# Fitting an antibody to a DUF2508 family protein

The surface this antibody Fv covers belongs to a DUF2508 family protein from Bacillaceae. It is mostly helical, with leucines and aromatic rings lying among charged side chains, and it extends into a loop near the C-terminus.

Target: MAKKIKKSDMDEQLLDSIFKLENEWKHISSLLEQSIERPVHAVSREALAQANYLFLLREARHRKVSAMSFR

Starting antibody: VH: QVQLQQSGAELARPGASVKLSCKASGYTSTFYEMQWLKQRPGQGLEWIGAIDPKIGFTKFTQKFKDKATLTADKSSTTAYMQLSSLASEDSAVYYCARLDFITGEIEYWGQGTTLTVSS VL: QAVVTQESALTTSPGETVTLTCRSSTGFGGGGYDVNWVQEKPDHLFTGLIGGTSDRVPGVPARFSGSLIGDKAALIITGAQTEDEAIYFCALWSDFISVFGGGTKLTVL

Backbone model:
Amino acid sequence: MAKKIKKSDMDEQLLDSIFKLENEWKHISSLLEQSIERPVHAVSREALAQANYLFLLREARHRKVSAMSFR
Amino acid sequence: QVQLQQSGAELARPGASVKLSCKASGYTSTFYEMQWLKQRPGQGLEWIGAIDPKIGFTKFTQKFKDKATLTADKSSTTAYMQLSSLASEDSAVYYCARLDFITGEIEYWGQGTTLTVSS
Amino acid sequence: QAVVTQESALTTSPGETVTLTCRSSTGFGGGGYDVNWVQEKPDHLFTGLIGGTSDRVPGVPARFSGSLIGDKAALIITGAQTEDEAIYFCALWSDFISVFGGGTKLTVL
């Protein structure tokens, strides 16, 4: 029998994931800005991180997650 | 609370570029975007585009994709809009407005910056 | 790209209920859509009234409400006051792009 998960726990996990993706995006973008060459693999990782971040932001908006829960 | 202070009036010649600024002060929510709007005399608001200042993600109305560039400096809480290849139709008042991304609410507006493009 | 249409002008009286409407050429179906309502008063005073289609911005008087009615978004002013005379814009948000309507001039006699 599956355990019931509260909405507040899922909202916190969603917000935590958004913060982690934001930090990953920032790190990849910083490395690419310092590089003279922009390797295709790193550019692809940056684009994927941005897409995932934006997807989770849309999800948070649909669920009306409280932004005041985190800085 | 949050206050949005825009840069002062600009006078420019056709073909030039101008960079407008919008500085936020006060408490800020965690997820927001800075929107930019154009209003010509006697006309309604046109949405130019928006920037998520934390990651630099931008979106524009098709009309403005080659006209406007949006940037932000998160450490100083200032957003910028550069308008290029200025023409007479670019003369307008430009507003920045802050949207809380999660609630979808536009809570704060700048006072507007008047741009005049004259030959 | 969506075209957002509003009434050009409406007239009401103090104490009356007035409904401003907002129509989109692409409709409001499919989810992921938000409607904003914004008030412009004469000296360049813009105030956000409604976001997320129906959520009142903190500090906005309770007489303002937003909803979907049929195929339109609506701003409803229950018990209009003389200070509500203004221009009201709706904006449709979808996938990080907003499209503004032309605005409705509300006169309160």

Nothing here is measured: all structures and outcomes come from a model that predicts protein structure. Antibody residues are marked HC (heavy chain) or LC (light chain) and numbered sequentially along each chain; unmarked residues are the target's. Each candidate is made from the running best and compared with it.

## 1. HC D52→Y, LC G32→D

The starting antibody has no reliable placement on the target. What follows from HC D52→Y in CDR-H2 and LC G32→D in CDR-L1?

Predicted binding is stronger, and this candidate becomes the running best. LC D32 lies against target R58 and forms a salt bridge with it, while HC Y52 finds no consistent partner. The charge pairing is a plausible cause, though neither replacement is tested alone.

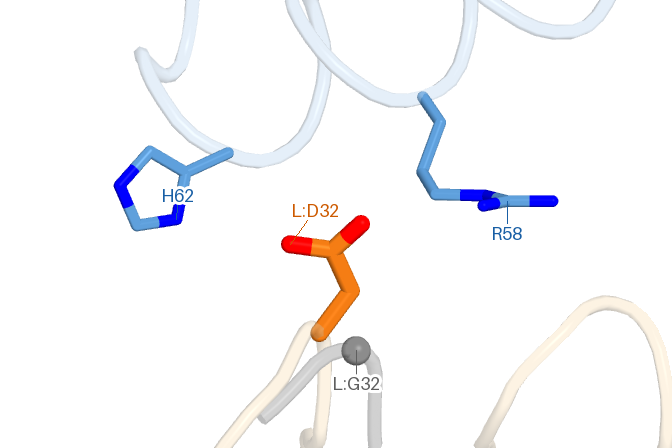
LC G32→D beside target R58 and H62, with the old residue gray, the new one orange and the target's residues blue. In every panel, a dashed line is a polar contact in that particular model; the text follows the consensus of the predictions, so the two can differ.

## 2. HC F57→M, LC F96→Y

HC F57 in CDR-H2 touches target Q50 and L54, and LC F96 in CDR-L3 touches L54 and R58. How do HC F57→M and LC F96→Y fare?

They are predicted to diminish binding and are dropped. The antibody's placement becomes uncertain again. A flexible methionine may cover L54 poorly, or the added hydroxyl may be costly to bury.

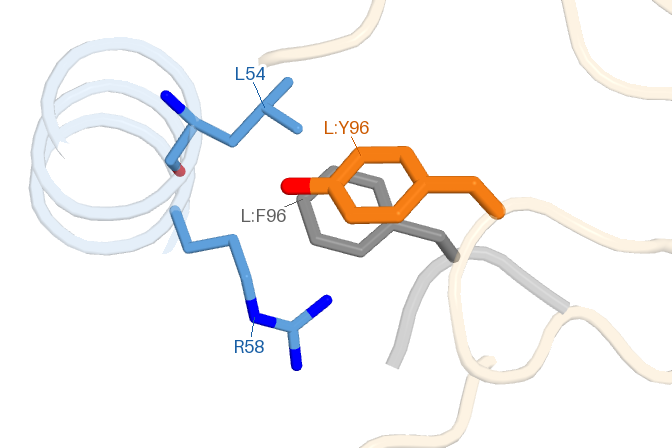
LC F96→Y with target L54 and R58.

## 3. HC K54→A, HC F57→T

In CDR-H2, HC K54 forms a salt bridge with target E22, and HC F57 meets Q50 and L54. What if both shrink, through HC K54→A and HC F57→T?

The pair is predicted to boost binding and is kept. HC A54 rests against E22, and HC T57 against L54. HC I55 leaves L54 for Q50 and gains a backbone hydrogen bond to W25, while HC Y52 now reaches L54. Smaller side chains may let the loop settle in a way that outweighs the lost salt bridge.

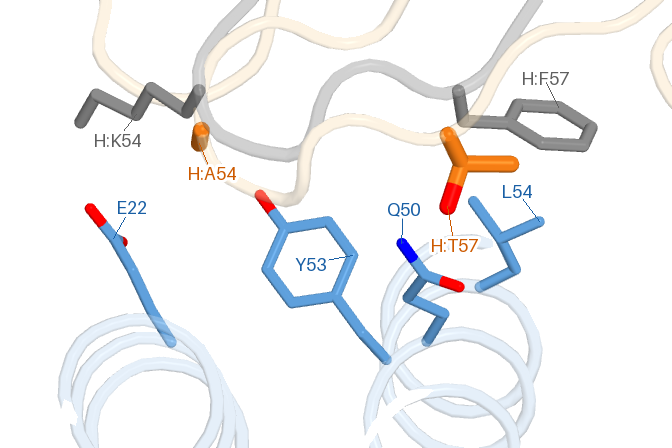
HC K54→A and HC F57→T with target E22, Q50, Y53 and L54.

## 4. HC S29→I, HC T57→S, LC D32→E

HC S29 in CDR-H1 grazes target S69, HC T57 touches L54, and LC D32 pairs with R58. What comes of HC S29→I, HC T57→S and LC D32→E?

Predicted binding is much weaker, and the running best stands. No dependable structure shows why. Serine lacks a methyl group to offer L54, and glutamate carries its charge farther out, but the bulkier HC I29 could also be responsible.

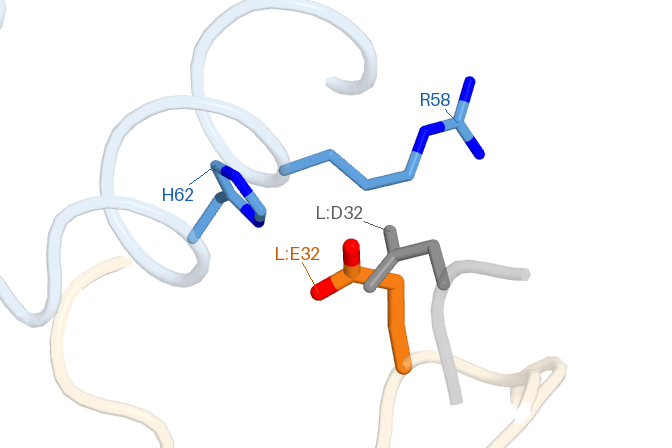
LC D32→E with target R58 and H62.

## 5. HC I55→W, HC F101→R

HC I55 in CDR-H2 contacts target W25, Q50 and Y53, with backbone hydrogen bonds to W25 and Q50. HC F101 in CDR-H3 lies against L57, R58 and R61, its backbone bonding to R61. What do HC I55→W and HC F101→R do?

They are predicted to diminish binding greatly, leave no trustworthy pose, and are discarded. Tryptophan may crowd the space isoleucine fills, and the new arginine probably faces repulsion from R58 and R61.

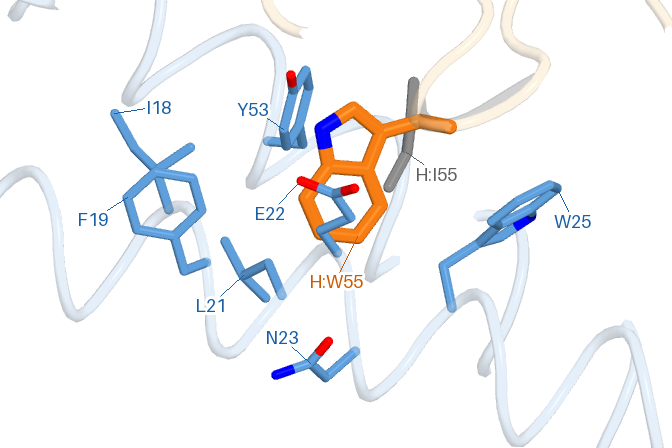
HC I55→W, laid onto the earlier pose, among target residues including E22, W25 and Y53.

## 6. HC G56→S, HC T57→Y, HC D100→N

In CDR-H2, HC G56 skims target W25 and Q50, and HC T57 touches L54; HC D100 in CDR-H3 has no regular partner. What is the effect of HC G56→S, HC T57→Y and HC D100→N?

Predicted binding is stronger, so all three carry forward. HC S56 rests on W25, HC Y57 spans Q50 and L54, and HC N100 remains unengaged. Fuller coverage of the helices may offset the losses: HC F31 leaves A67, HC Y52 leaves L54, and HC I55 gives up its hydrogen bond to W25.

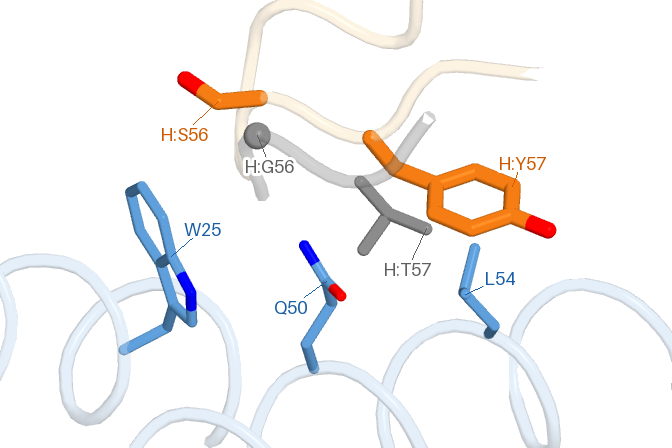
HC T57→Y and HC G56→S with target W25, Q50 and L54.

## 7. HC F31→I, HC S56→A

HC F31 in CDR-H1 sits against target L15, I18, F19 and L57, and HC S56 against W25. How does the design respond to HC F31→I and HC S56→A?

Predicted binding is about the same, and the running best stays. HC I31 keeps only L57, while HC A56 still touches W25. A smaller hydrophobic side chain seems tolerable at HC 31, although the contacts do not explain why the lost packing costs so little.

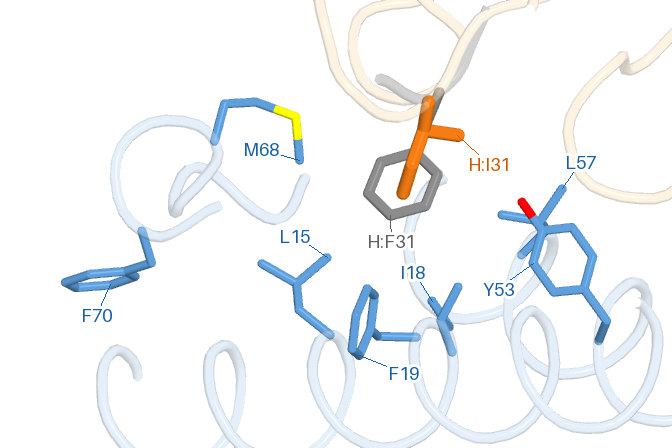
HC F31→I among target residues including L15, I18, F19 and L57.

## 8. HC F31→N, LC F96→A

HC F31 covers that same hydrophobic patch, and LC F96 meets target L54 and R58. What happens with HC F31→N and LC F96→A?

Much weaker predicted binding rules this candidate out, and the model cannot place it with confidence. Trading one ring for a polar amide and another for a methyl group probably leaves nonpolar target surface poorly covered.

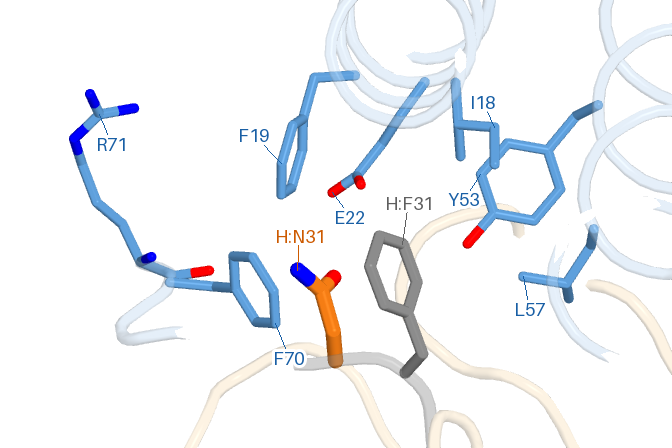
HC F31→N, laid onto the earlier pose, near target I18, F19, L57 and their neighbours.

## 9. HC F31→M, HC I55→V, HC Y57→D

HC F31 lies on the patch around target F19, HC I55 contacts E22, W25, Q50, Y53 and L54, and HC Y57 shares Q50 and L54. Where do HC F31→M, HC I55→V and HC Y57→D lead?

The set is predicted to diminish binding sharply and is not kept. With the pose unresolved, likely causes include a carboxylate beside nonpolar L54 and valine's shorter reach.

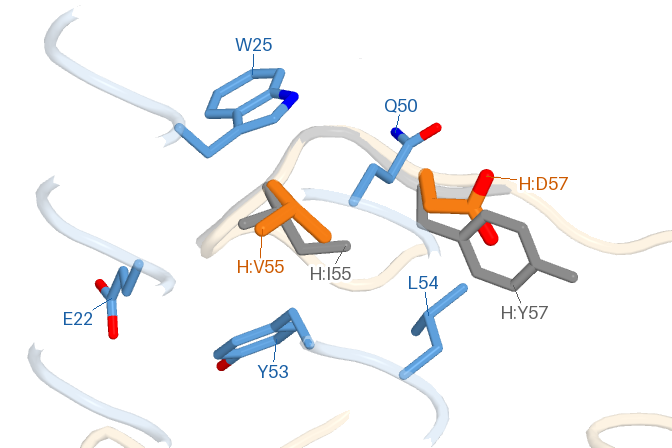
HC I55→V and HC Y57→D with target E22, W25, Q50, Y53 and L54.

## 10. HC S56→F, LC F96→I

HC S56 touches target W25, and LC F96 touches L54 and R58. What results from HC S56→F and LC F96→I?

Predicted binding is weaker, so neither is retained. HC F56 stays on W25 and HC Y52 regains L54, but LC I96 makes no lasting contact. Losing the LC ring is the likelier cause, consistent with candidate 8, though a cost from HC F56 cannot be excluded.

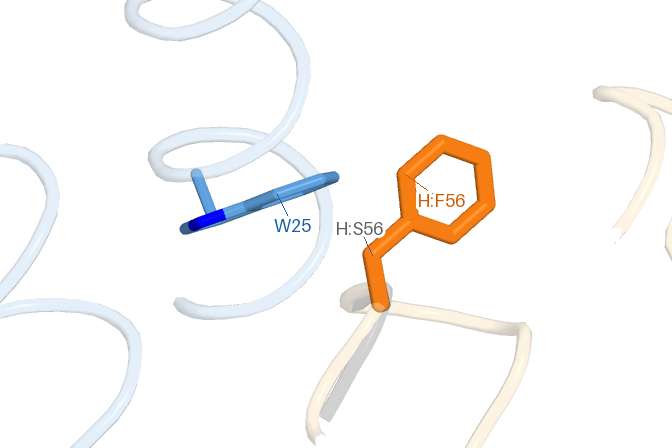
HC S56→F with target W25.

## 11. HC Y57→R, HC G104→P, LC D32→S

HC Y57 covers target Q50 and L54, HC G104 in CDR-H3 brushes R61, and LC D32 pairs with R58. How do HC Y57→R, HC G104→P and LC D32→S compare?

They give far weaker predicted binding and no settled placement, leaving the running best unchanged. Each is suspect: serine cannot form the salt bridge, arginine brings charge to a leucine, and proline restricts a backbone that glycine leaves flexible.

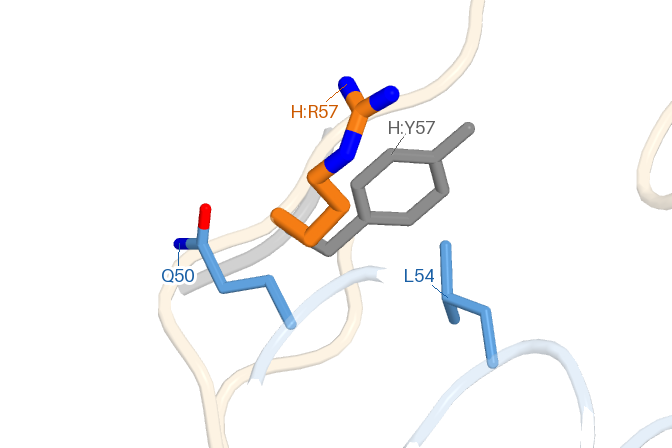
HC Y57→R with target Q50 and L54.

## 12. HC S56→T, HC Y57→K, LC D95→M

HC S56 meets target W25, HC Y57 meets Q50 and L54, and LC D95 in CDR-L3 forms a salt bridge with R58. What about HC S56→T, HC Y57→K and LC D95→M?

This combination is predicted to diminish binding greatly and is set aside. Its contacts are too uncertain to read. Like candidate 11, it removes an acid from R58 and puts a positive charge near L54, so the two may share a cause.

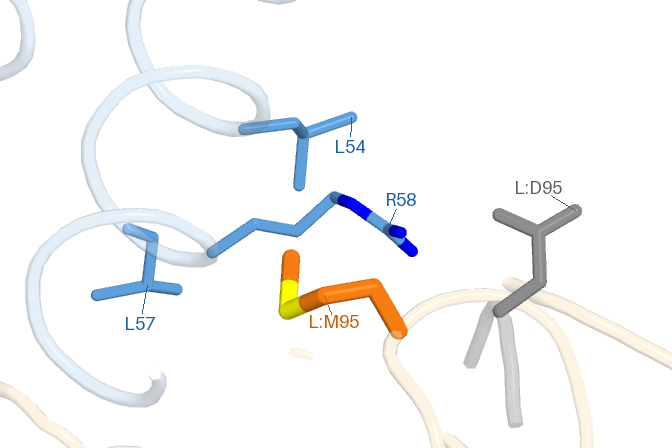
LC D95→M, laid onto the earlier pose, with target L54, L57 and R58.

## 13. HC Y57→F, HC F101→Y

HC Y57 touches target Q50 and L54; HC F101 touches L57 and R61, with a backbone hydrogen bond to R61. What if HC Y57→F removes one hydroxyl and HC F101→Y adds another?

Predicted binding is essentially unchanged, and the running best remains. HC F57 keeps the same partners, suggesting that the ring does the packing there. HC Y101 holds L57 but loses R61, at no evident net cost.

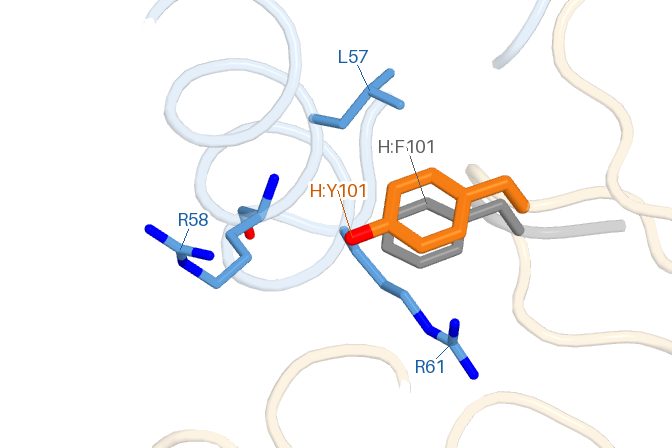
HC F101→Y with target L57, R58 and R61.

## 14. HC F101→Y, HC I102→M, LC W93→F

In CDR-H3, HC F101 contacts target L57 and R61, and HC I102 contacts A60 and V65; LC W93 in CDR-L3 lies against R61. What follows HC F101→Y, HC I102→M and LC W93→F?

Together they are predicted to boost binding, giving a new running best. HC Y101 keeps L57, R61 and the backbone hydrogen bond, HC M102 touches A60 and R61, and LC F93 stays on R61. A salt bridge from LC D55 to target K64 disappears. A better fit around R61 may explain the gain, but no single replacement can be credited.

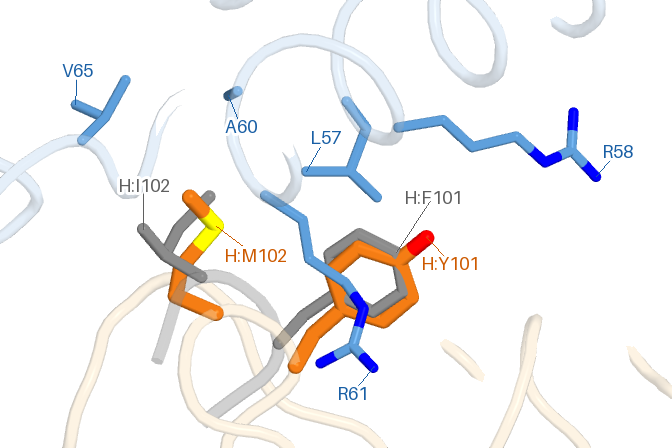
HC I102→M and HC F101→Y with target L57, R58, A60, R61 and V65.

## 15. HC F31→H, HC M102→Q, LC Y33→Q

HC F31 touches target L15, F19 and L57, HC M102 touches A60 and R61, and LC Y33 in CDR-L1 has no stable contact. How do HC F31→H, HC M102→Q and LC Y33→Q fare?

Predicted binding is far weaker, and the candidate is dropped. The antibody shifts: HC H31 meets F19, E22 and F70 and hydrogen-bonds to E22, while LC D55 pairs with K64 again. HC Q102 only skims residues from A60 to A67, and LC Q33 grazes H62. The new polar contacts apparently fail to repay the lost hydrophobic packing.

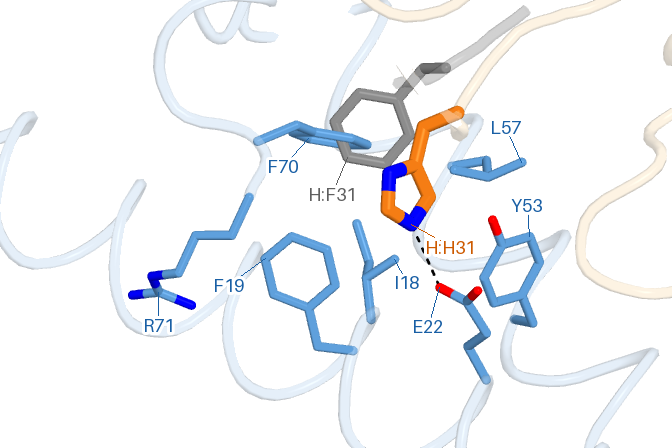
HC F31→H among target residues including F19, E22, L57 and F70.

## 16. HC F31→H, HC M102→Q, HC T103→R

HC F31 and HC M102 start from the same contacts, and HC T103 in CDR-H3 lightly touches target R61. What if HC T103→R accompanies HC F31→H and HC M102→Q?

These too are predicted to diminish binding greatly and are discarded. In a displaced pose, HC H31 hydrogen-bonds to E22 and the backbone of R71. HC Q102 moves onto V65, S66, A67 and F70, bonding to the backbone of A67, and HC R103 finds no steady partner. Contacts with the target's loop seem a poor substitute for those lost on its helices.

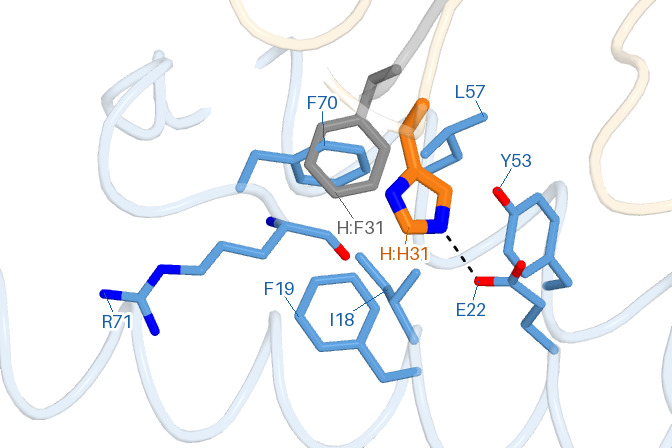
HC F31→H among target residues including F19, E22, F70 and R71.

## 17. HC F31→H, HC M102→Q

With HC F31 on target L15, F19 and L57, and HC M102 on A60 and R61, what do HC F31→H and HC M102→Q do by themselves?

Predicted binding is again much weaker, and the running best holds. The antibody moves, with HC H31 bonding to E22 and the backbone of R71, and HC Q102 only grazing the loop region. This pair is enough to produce a large loss, probably by making two hydrophobic contacts polar, though their separate shares are unknown.

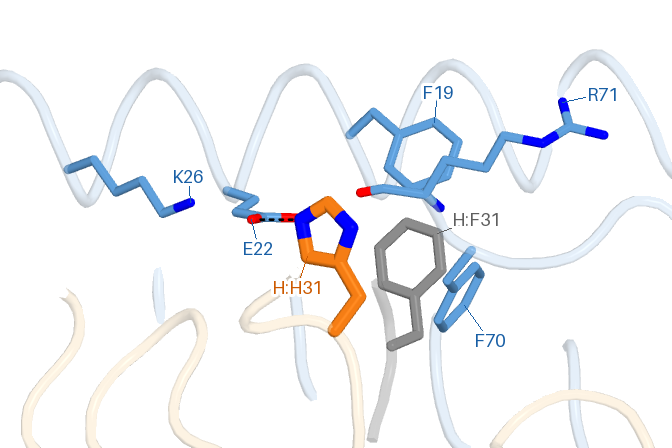
HC F31→H, with the old binder laid onto the new pose, beside target F19, E22, K26, F70 and R71.

## What the predictions favor

Candidate 14 is the overall best. Its predicted binding is far stronger than the starting antibody's, and its interface is modelled with moderate confidence.

Final antibody: VH: QVQLQQSGAELARPGASVKLSCKASGYTSTFYEMQWLKQRPGQGLEWIGAIYPAISYTKFTQKFKDKATLTADKSSTTAYMQLSSLASEDSAVYYCARLNYMTGEIEYWGQGTTLTVSS VL: QAVVTQESALTTSPGETVTLTCRSSTGFGGGDYDVNWVQEKPDHLFTGLIGGTSDRVPGVPARFSGSLIGDKAALIITGAQTEDEAIYFCALFSDFISVFGGGTKLTVL

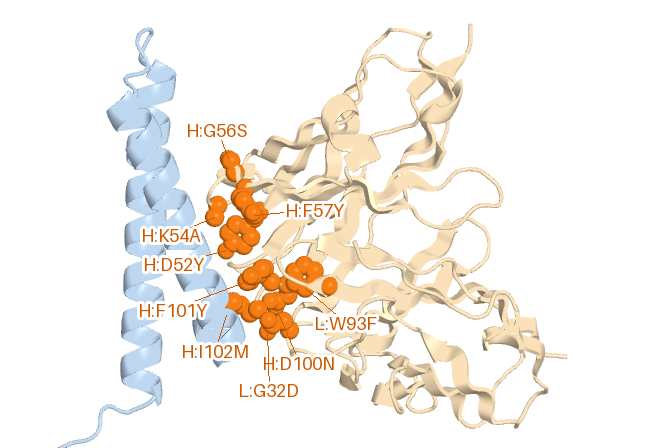
The whole final complex, with the target pale blue, the binder pale orange and side chains that differ from the start as orange spheres.

The predictions favor hydrophobic cover for the target's helices: HC F31 on L15, F19 and L57, HC Y52 on Y53 and L57, HC I55 among W25, Q50, Y53 and L54, and LC F96 on L54 and L57. Tyrosine or phenylalanine suits HC 57, and small side chains suit HC 54 and HC 56.

Around the target's arginines, they favor acids combined with nonpolar packing. LC D95 pairs with R58 and LC D34 with R61, to which LC D32 now makes a backbone hydrogen bond. HC Y101, HC M102 and LC F93 also lie against R61.

Because the replacements come in groups, the warnings are inferences. The predictions argue against polar side chains at HC 31 and HC 102, charge at HC 57, arginine at HC 101, resizing HC I55, replacing LC F96, and removing the LC acids that face R58 and R61.